Fitting an antibody to a Nocardia ANTAR domain protein

The surface we are looking at is a stretch of helix flanked by a loop and a charged tail. It belongs to an ANTAR domain-containing protein from Nocardia, and an antibody Fv covers it with a heavy chain, HC, and a light chain, LC. Every structure and binding change here comes from computation, with nothing measured at the bench.

Here is the target: MTIYANSRSMTSSVTVEWAWRAARSEPAWRLSWLPHHLTREQARAGMELAELLGRTDSVADNQEQARADALAGALGLTVQAALSVLHQRMYDRHPRD

Here is the starting antibody: VH: EVQLVESGGGLVQPGGSLRLSCAASGFTFSKYYMSWVRQAPGKGLEWVSVIAKLNITFYADSVKGRFTISRHNSKNTLYLQMNSLRAEDTAVYYCARDNYGFDVWGQGTTVTVSS VL: DIVMTQSPSFLSASVGDRVTITCRASQGINSKRLAWYQQKPGKAPKLLIYAADRLESGVPSRFSGSGSGTEFTLTISSLQPEDFATYYCQQFQNLDSTTFGQGTKLEIK

Predicted starting complex, target first:
Amino acid sequence: MTIYANSRSMTSSVTVEWAWRAARSEPAWRLSWLPHHLTREQARAGMELAELLGRTDSVADNQEQARADALAGALGLTVQAALSVLHQRMYDRHPRD
Amino acid sequence: EVQLVESGGGLVQPGGSLRLSCAASGFTFSKYYMSWVRQAPGKGLEWVSVIAKLNITFYADSVKGRFTISRHNSKNTLYLQMNSLRAEDTAVYYCARDNYGFDVWGQGTTVTVSS
Amino acid sequence: DIVMTQSPSFLSASVGDRVTITCRASQGINSKRLAWYQQKPGKAPKLLIYAADRLESGVPSRFSGSGSGTEFTLTISSLQPEDFATYYCQQFQNLDSTTFGQGTKLEIK
């Protein structure tokens, strides 16, 4: 288990991205790497996608692209758009250290 | 020693196709994003395409729909399939490794698109 | 869509001079996504500076970078004969676009 969730927040043991409940009515959730309010299910999908695209071993050697596409689709994104945002955030935190 | 070597350049007529290859050695190829960058004669550098995690690809607008980047990780090889070539595609094509900037470059392969 | 404009486009200087090359972005960029390259005639480019101000391994310490927002500079503190080359800045704010400056050709008197 890498995502830890309760009624107010979602955190991860493998990514610094997180989600929180910001409003009382749906869409009630926010995600650290997207600007819009999300449903809880969308926030969970965003957390899972951040973990998947943050893995160093995910380059090209398995069938996880279909899962990435599905998670991005749940957020209304292409996987290309999601990776562009997440890559910038990872790059800005760890510039070769 | 870390090295990238391009091949497959040549003379081709407009509308034609060409496939470039880039052989990588001296590093764990599968761990890096890889790009193609081109330089027209006497001109500056122009980014063409990148292949990222999960073979997710991005293209410059000038080549989108005509060029396809791909890689074969077990062969340590990057490819660029170029279709519907135009005179403005004439350039030296470099492959480059991304490590917070393009820290390794090949020596380039020349593509000439001319009738 | 971020246009990178270098100045000057052409520069002539003497050995020992301090040289500054400027790169202006058409909109603000994160300095961690700016790099500088040197290219000698007939050769591939070589990375000099990454993250705007970090020196690439093996690059002489006379090279330095600075800047933020829309203005970035490459400085050569004491020009050497082997520094004859064209210099490019690069932004890579997003994976779906990266742009280079038009280049600065440096001639040694």
């Amino acid at each position: 288990m890498t995502i830890y969730a309760n009624s107010r927040s979602m955190t991860s043991s493998v990514t610094v991205e997180w989600a929180w409940r910001a409003a009382r009515s749906e869409p009630a959730w926010r995600l650290s790497w997207l600007p819009h309010h999300l449903t809880r299910e969308q926030a969970r999908a965003g957390m899972e996608l951040a973990e998947l695209l943050g893995r160093t071993d995910s380059v090209a050697d398995n069938q996880e692209q279909a899962r990435a596409d599905a998670l991005a689709g749940a957020l209304g994104l292409t996987v290309q758009a999601a990776l562009s945002v997440l890559h910038q955030r990872m790059y800005d935190r760890h510039p070769r250290d | 020693e870390v090295q990238l070597v391009e091949s497959g350049g040549g003379l081709v007529q407009p509308g034609g196709s060409l496939r470039l290859s880039c052989a990588a050695s001296g590093f764990t190829f599968s761990k890096y994003y890889m790009s193609w960058v081109r330089q027209a004669p006497g001109k500056g550098l122009e980014w063409v395409s990148v292949i990222a995690k999960l073979n997710i690809t991005f293209y410059a607008d000038s080549v989108k729909g005509r060029f396809t980047i791909s890689r074969h990780n077990s062969k340590n090889t990057l490819y660029l399939q170029m279709n519907s070539l135009r005179a403005e595609d004439t350039a030296v094509y470099y492959c480059a490794r991304d490590n917070y900037g393009f820290d390794v470059w090949g020596q380039g392969t020349t593509v000439t698109v001319s009738s | 869509d971020i246009v990178m404009t270098q100045s000057p486009s052409f520069l002539s200087a003497s050995v020992g001079d301090r040289v500054t090359i400027t790169c202006r972005a058409s909109q603000g960029i994160n300095s961690k996504r700016l790099a500088w390259y040197q290219q000698k005639p007939g050769k591939a480019p070589k990375l000099l500076i990454y993250a705007a101000d970090r020196l690439e391994s093996g690059v002489p310490s006379r090279f330095s970078g600075s800047g933020s927002g829309t203005e970035f500079t490459l400085t050569i503190s004491s020009l050497q004969p082997e520094d004859f080359a064209t210099y490019y800045c690069q932004q890579f704010q997003n994976l779906d676009s990266t742009t280079f400056g038009q280049g600065t050709k440096l001639e040694i008197k």

Numbering runs sequentially along each chain, and residues without HC or LC belong to the target. Each design builds on the best so far, the baseline.

We begin with HC K53I and HC F102L. The lysine lies against L53 and L83 and hydrogen-bonds to the target's backbone, while the phenylalanine makes no lasting contact. Set against the baseline, the variant has superior predicted binding, and both mutations stay. Isoleucine loses the hydrogen bonds but keeps both leucines, which plausibly prefer a nonpolar neighbor, though HC F102L may contribute indirectly.

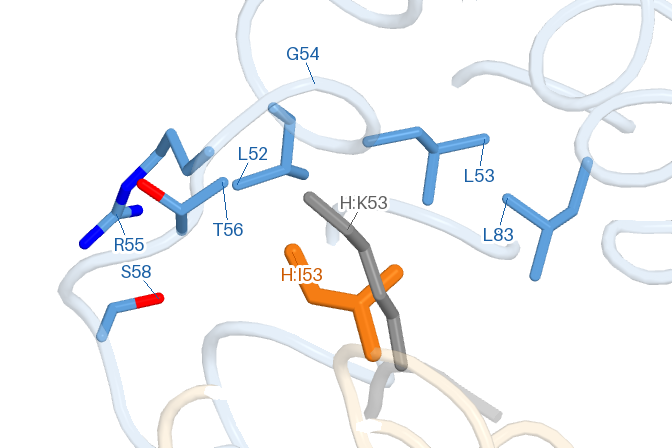
HC K53I appears beside L53 and L83, with the old side chain gray, the new one orange and the target blue. In every panel, a dashed line is a polar contact in that particular model; the text counts only contacts that most of the models share.

Next come HC L54R and HC T57R. The leucine rests on A60, its backbone bonded to Q65, and the threonine grazes Q80. This variant is expected to bind far worse. No reliable pose emerges, so contacts cannot tell us why.

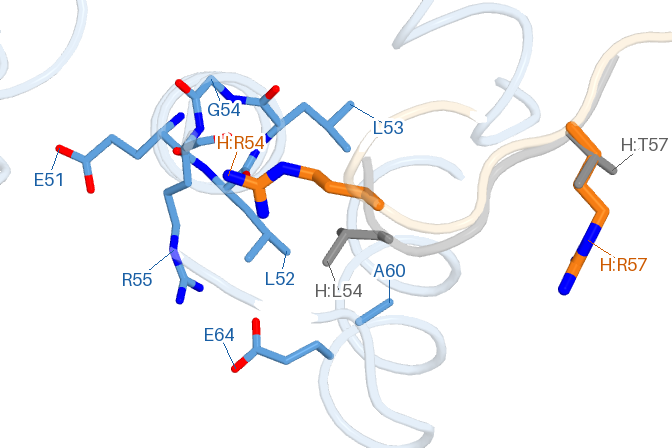
HC L54R and HC T57R are overlaid on the baseline pose near L52, A60 and E64.

Here we examine HC F58G, HC Y100L and LC F92D. The first ring covers Q80 and L83, the second Y91, P95 and R96, and the third Y91. Predicted binding is greatly diminished, and the pose is uncertain. Removing three aromatic rings probably costs too much packing surface.

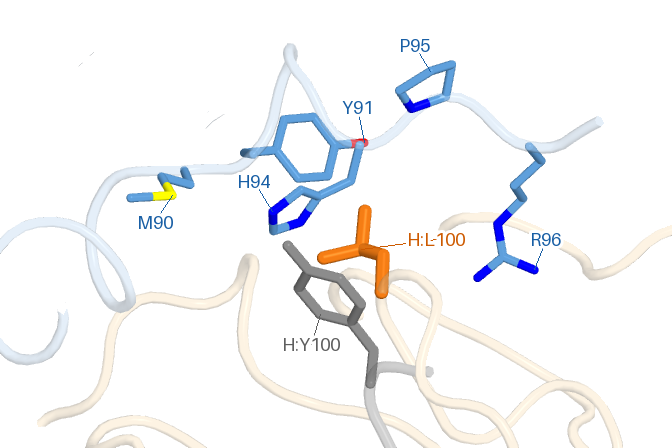
HC Y100L is shown with Y91, P95 and R96.

Now take HC S30L, LC N94R and LC L95I. The serine brushes S58 and V59, the asparagine brushes Q88, and the leucine sits on L83 and H87. In a word, the prediction is better, and this becomes the baseline. HC L30 packs against A60 and makes backbone hydrogen bonds with V59 and A60, which may secure that loop. LC I95 meets S84 and H87, while LC R94 only skims the helix. We cannot apportion the credit.

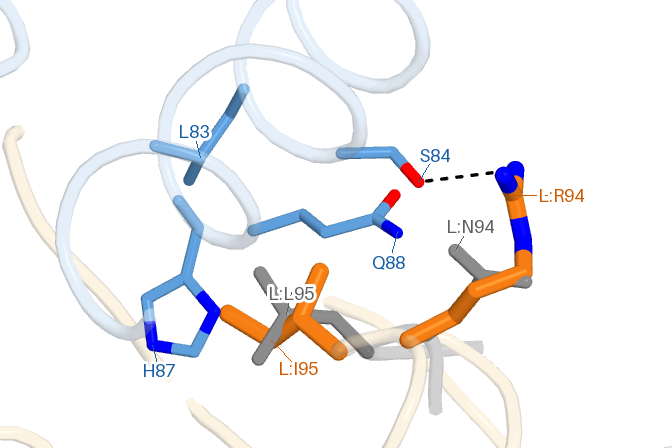
LC L95I and LC N94R face S84, H87 and Q88.

HC Y33Q and HC L54F replace a tyrosine on V59 and H87, and a leucine now nestled against L52 and E64 with backbone bonds to V59 and Q65. The variant is predicted to be much the weaker binder. It has no dependable pose, though the leucine's niche may be particular about shape.

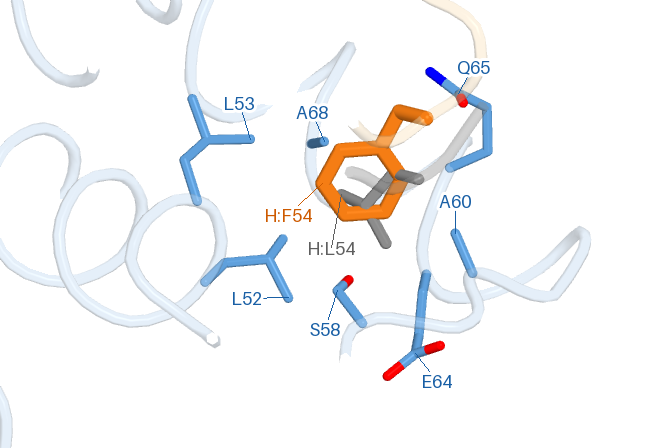
HC L54F is drawn among L52, E64 and Q65.

HC L54H, HC Y100L and LC R94S change that same leucine, the tyrosine on Y91 and R96, and the arginine skimming S84 and Q88. Against the baseline, computed binding is far inferior. The placement is unresolved, but I suspect the two well-packed HC positions.

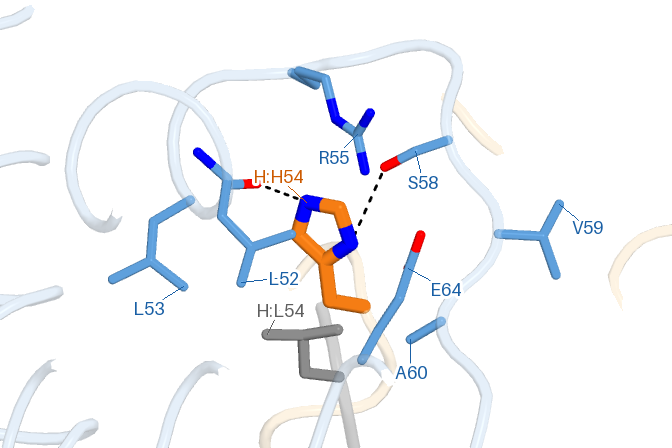
HC L54H appears with L52, V59 and E64.

Consider LC Y50E, LC R94Y and LC D96L. The framework tyrosine leans on R96, while the other two lightly touch the helix around S84. The variant probably binds far worse, according to the prediction. LC Y94 packs against Q88 and LC E50 gains a salt bridge to R96, but LC E56 loses its own. The two acids may be competing for one arginine.

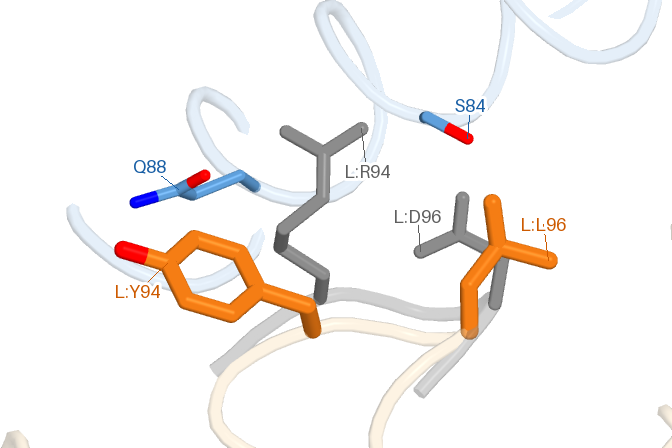
LC R94Y and LC D96L are shown near S84 and Q88.

Here we examine HC T57N, at the fringe of Q80, and LC Y50W, at the ring against R96. Modelled binding is diminished. The asparagine still grazes Q80, and tryptophan reaches P95 as well as R96, so the contacts leave this loss unexplained.

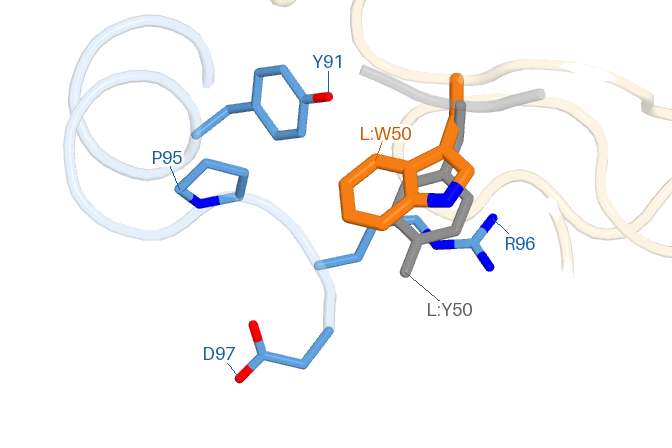
LC Y50W lies beside P95 and R96.

HC L30F, HC L54D and HC N55R alter both leucines whose backbones bond to V59, plus an asparagine loosely near A60, N62 and Q65. My summary of the prediction is much worse. With no trustworthy pose, I can only suggest a disturbed grip on that loop.

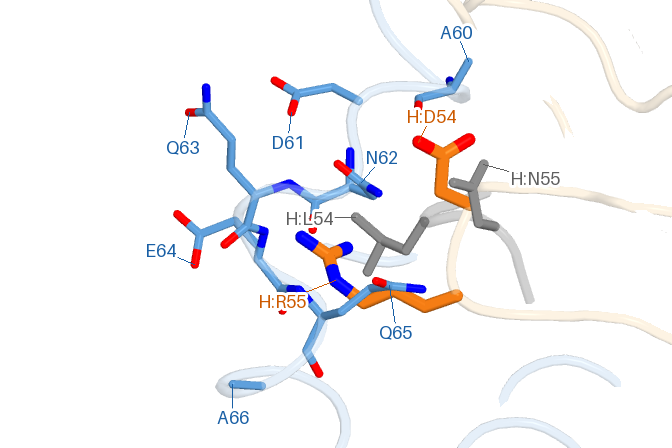
HC L54D and HC N55R are overlaid on the baseline pose near A60, E64 and Q65.

HC Y33Q, HC T57I and LC Y50N replace the tyrosine on V59 and H87, the threonine near Q80 and the tyrosine on R96. This is the weaker predicted binder. Isoleucine only brushes Q80, neither new amide holds a contact, and HC Y100 shifts from Y91 and R96 to H87. Lost aromatic packing is a likely cause.

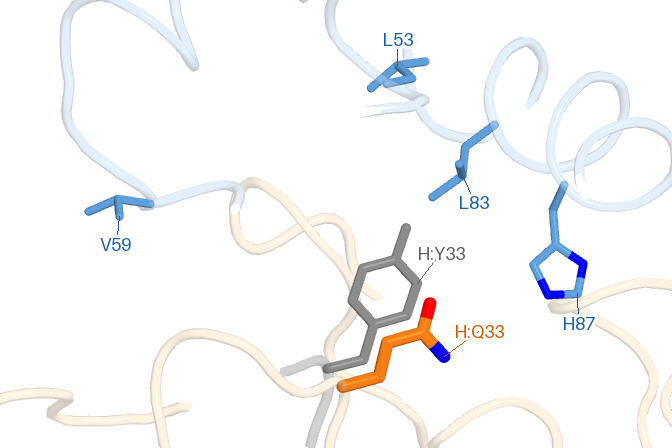
HC Y33Q is drawn with V59 and H87.

Now come HC K31R, HC Y100F and LC D96E. The lysine skims T56, D57 and V59, the tyrosine lies on Y91 and R96, and the aspartate just reaches S84. Compared with the baseline, predicted binding is superior, and all three carry forward. HC F100 settles against H87, M90, D92 and R93, LC E96 hydrogen-bonds to S84, and HC R31 remains loosely engaged. HC N99 gains bonds to R93 and H94, although some LC contacts with the tail disappear. Dropping the hydroxyl may let the tail repack, while glutamate's extra length may help it reach the serine.

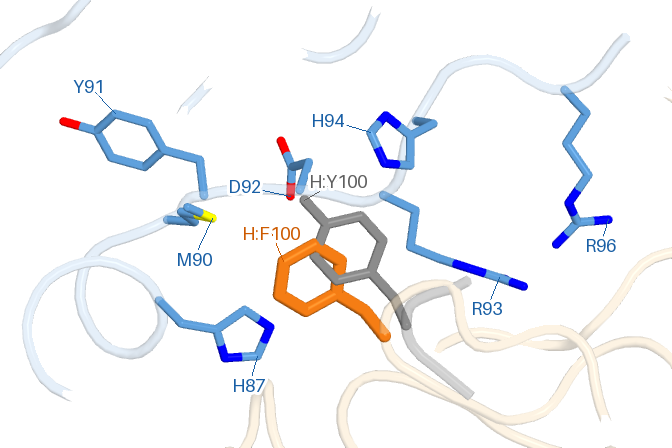
HC Y100F sits among H87, M90, D92 and R93.

HC I56V and LC E56M change an isoleucine on V79, Q80 and L83, and a glutamate salt-bridged to R93 and R96. The variant is expected to bind better and becomes the baseline. Valine keeps Q80 and L83, while methionine merely grazes R96. Backbone hydrogen bonds appear from HC T57 to Q80, and from HC N99 and HC F100 to R96, perhaps outweighing the lost salt bridges.

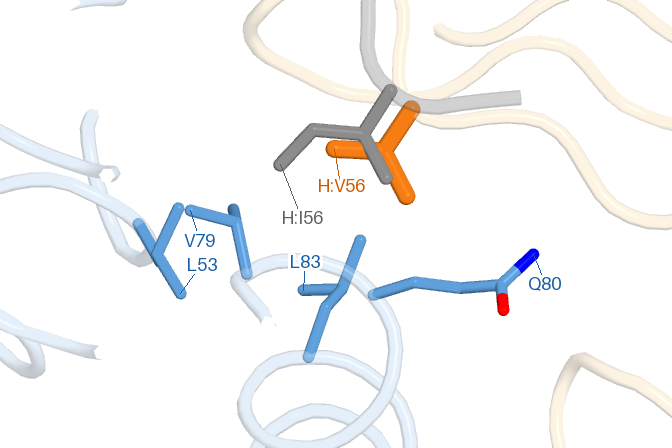
HC I56V is shown with V79, Q80 and L83.

Here we examine HC L30S, HC I53H and HC N99V. The leucine holds S58 and V59, the isoleucine contacts L53, V59 and L83, and the asparagine bonds to H94 and R96. Computed binding is sharply diminished. Serine scarcely meets the loop, histidine trades packing for a bond to the L53 backbone, and valine rests on P95 without the asparagine's bonds. Both the loop and the tail seem less firmly held.

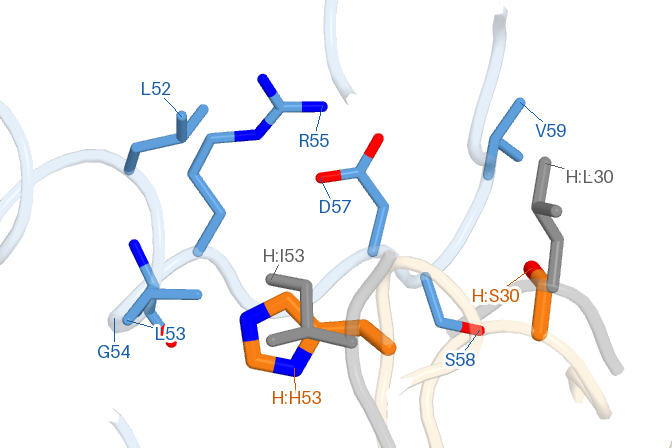
HC I53H and HC L30S appear near L53, S58 and V59.

HC F58S and HC F100M replace one ring on Q80 and another among H87, M90, Y91 and R93. The word for this prediction is worse, by a wide margin. No clear pose forms, perhaps because neither replacement offers a broad, flat face.

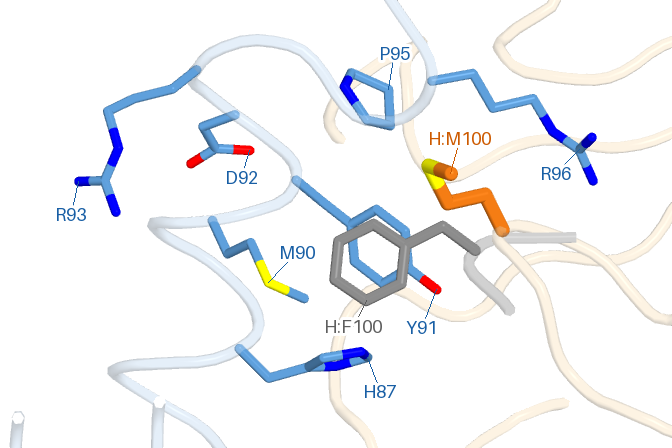
HC F100M is drawn with H87, M90, Y91 and R93.

HC L30S and HC N99T revisit the leucine on S58 and V59 and the asparagine bonded to H94 and R96. The variant is modelled as the weaker binder. Both new residues make only glancing contact, so the missing hydrogen bonds probably matter. The drop is smaller than when HC I53H and HC N99V accompany the serine, suggesting that pair carries its own cost.

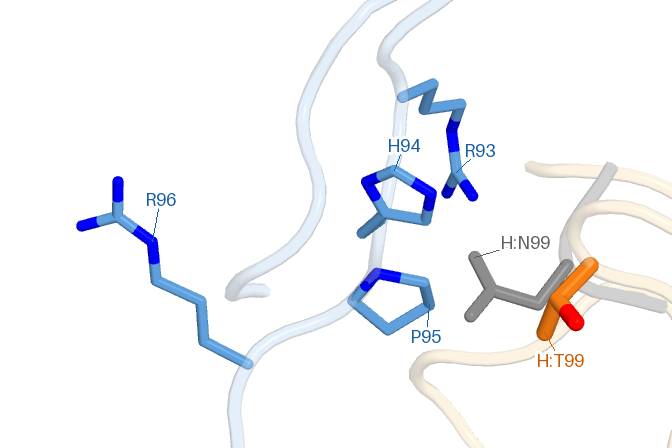
HC N99T lies near H94, P95 and R96.

HC N55D and HC F58V change the asparagine brushing V59 and Q65 and the ring on Q80. Set beside the baseline, predicted binding is far inferior. The pose is uncertain, and either the added charge or the missing ring could be responsible.

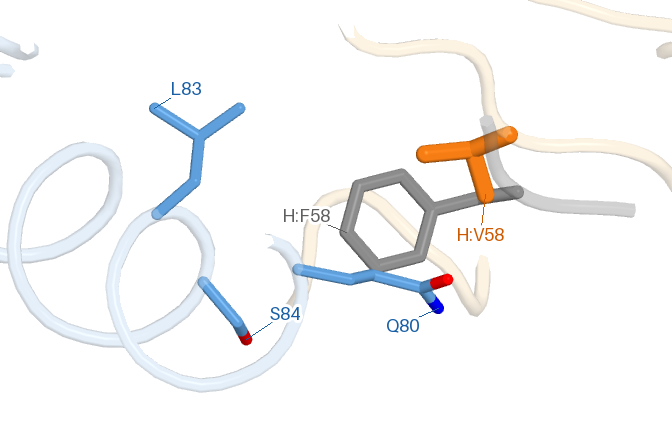
HC F58V appears beside Q80, L83 and S84.

HC N55I and HC F100M alter that lightly engaged asparagine and the ring among H87, M90, Y91 and R93. This variant is expected to bind far worse, again without a reliable pose. Both designs containing HC F100M fare this way, which casts suspicion on the methionine without isolating it.

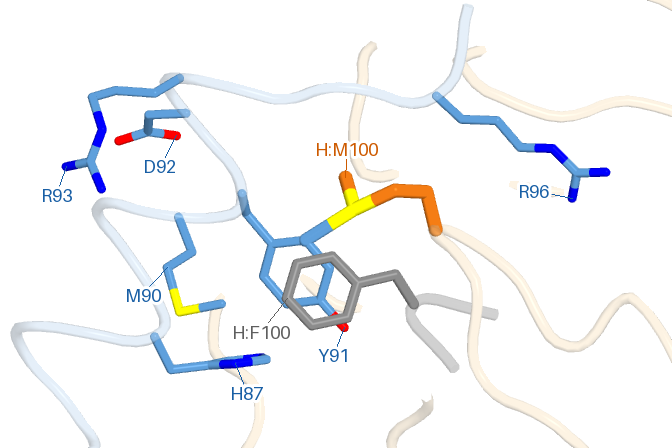
HC F100M is shown amid H87, M90, Y91 and R96.

The best design overall is therefore the baseline reached with HC I56V and LC E56M, predicted to bind far better than the start. It also carries HC S30L, HC K31R, HC K53I, HC Y100F, HC F102L, LC N94R, LC L95I and LC D96E.

Here is its sequence: VH: EVQLVESGGGLVQPGGSLRLSCAASGFTFLRYYMSWVRQAPGKGLEWVSVIAILNVTFYADSVKGRFTISRHNSKNTLYLQMNSLRAEDTAVYYCARDNFGLDVWGQGTTVTVSS VL: DIVMTQSPSFLSASVGDRVTITCRASQGINSKRLAWYQQKPGKAPKLLIYAADRLMSGVPSRFSGSGSGTEFTLTISSLQPEDFATYYCQQFQRIESTTFGQGTKLEIK

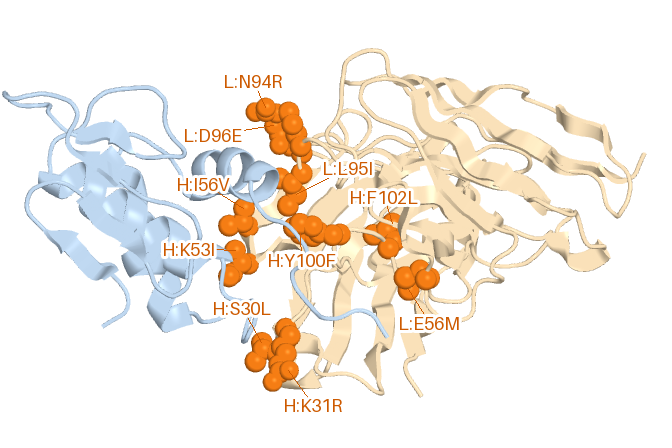
The whole final complex shows the target in pale blue, the antibody in pale orange and the mutated side chains as orange spheres.

So what does this target want? Because the mutations come in groups, each preference is an inference. Around V59 and the neighboring helices, the predictions favor aliphatic side chains supported by backbone hydrogen bonds: HC L30, HC I53, HC L54 and a compact HC V56. They favor aromatic rings at HC F58 against Q80, HC F100 against H87, M90 and Y91, HC Y33 against V59, and LC Y50 against R96. LC I95 covers H87, while polar groups supply hydrogen bonds, from HC N99 to the tail, LC R33 to the helix end and LC E96 to S84.

The predictions argue against replacing HC L54, giving up those rings, or exchanging HC N99 for a branched side chain. HC N55 is also best left alone, though the evidence there is tangled with other changes. Across this surface, they appear to reward close packing and backbone hydrogen bonds more consistently than salt bridges.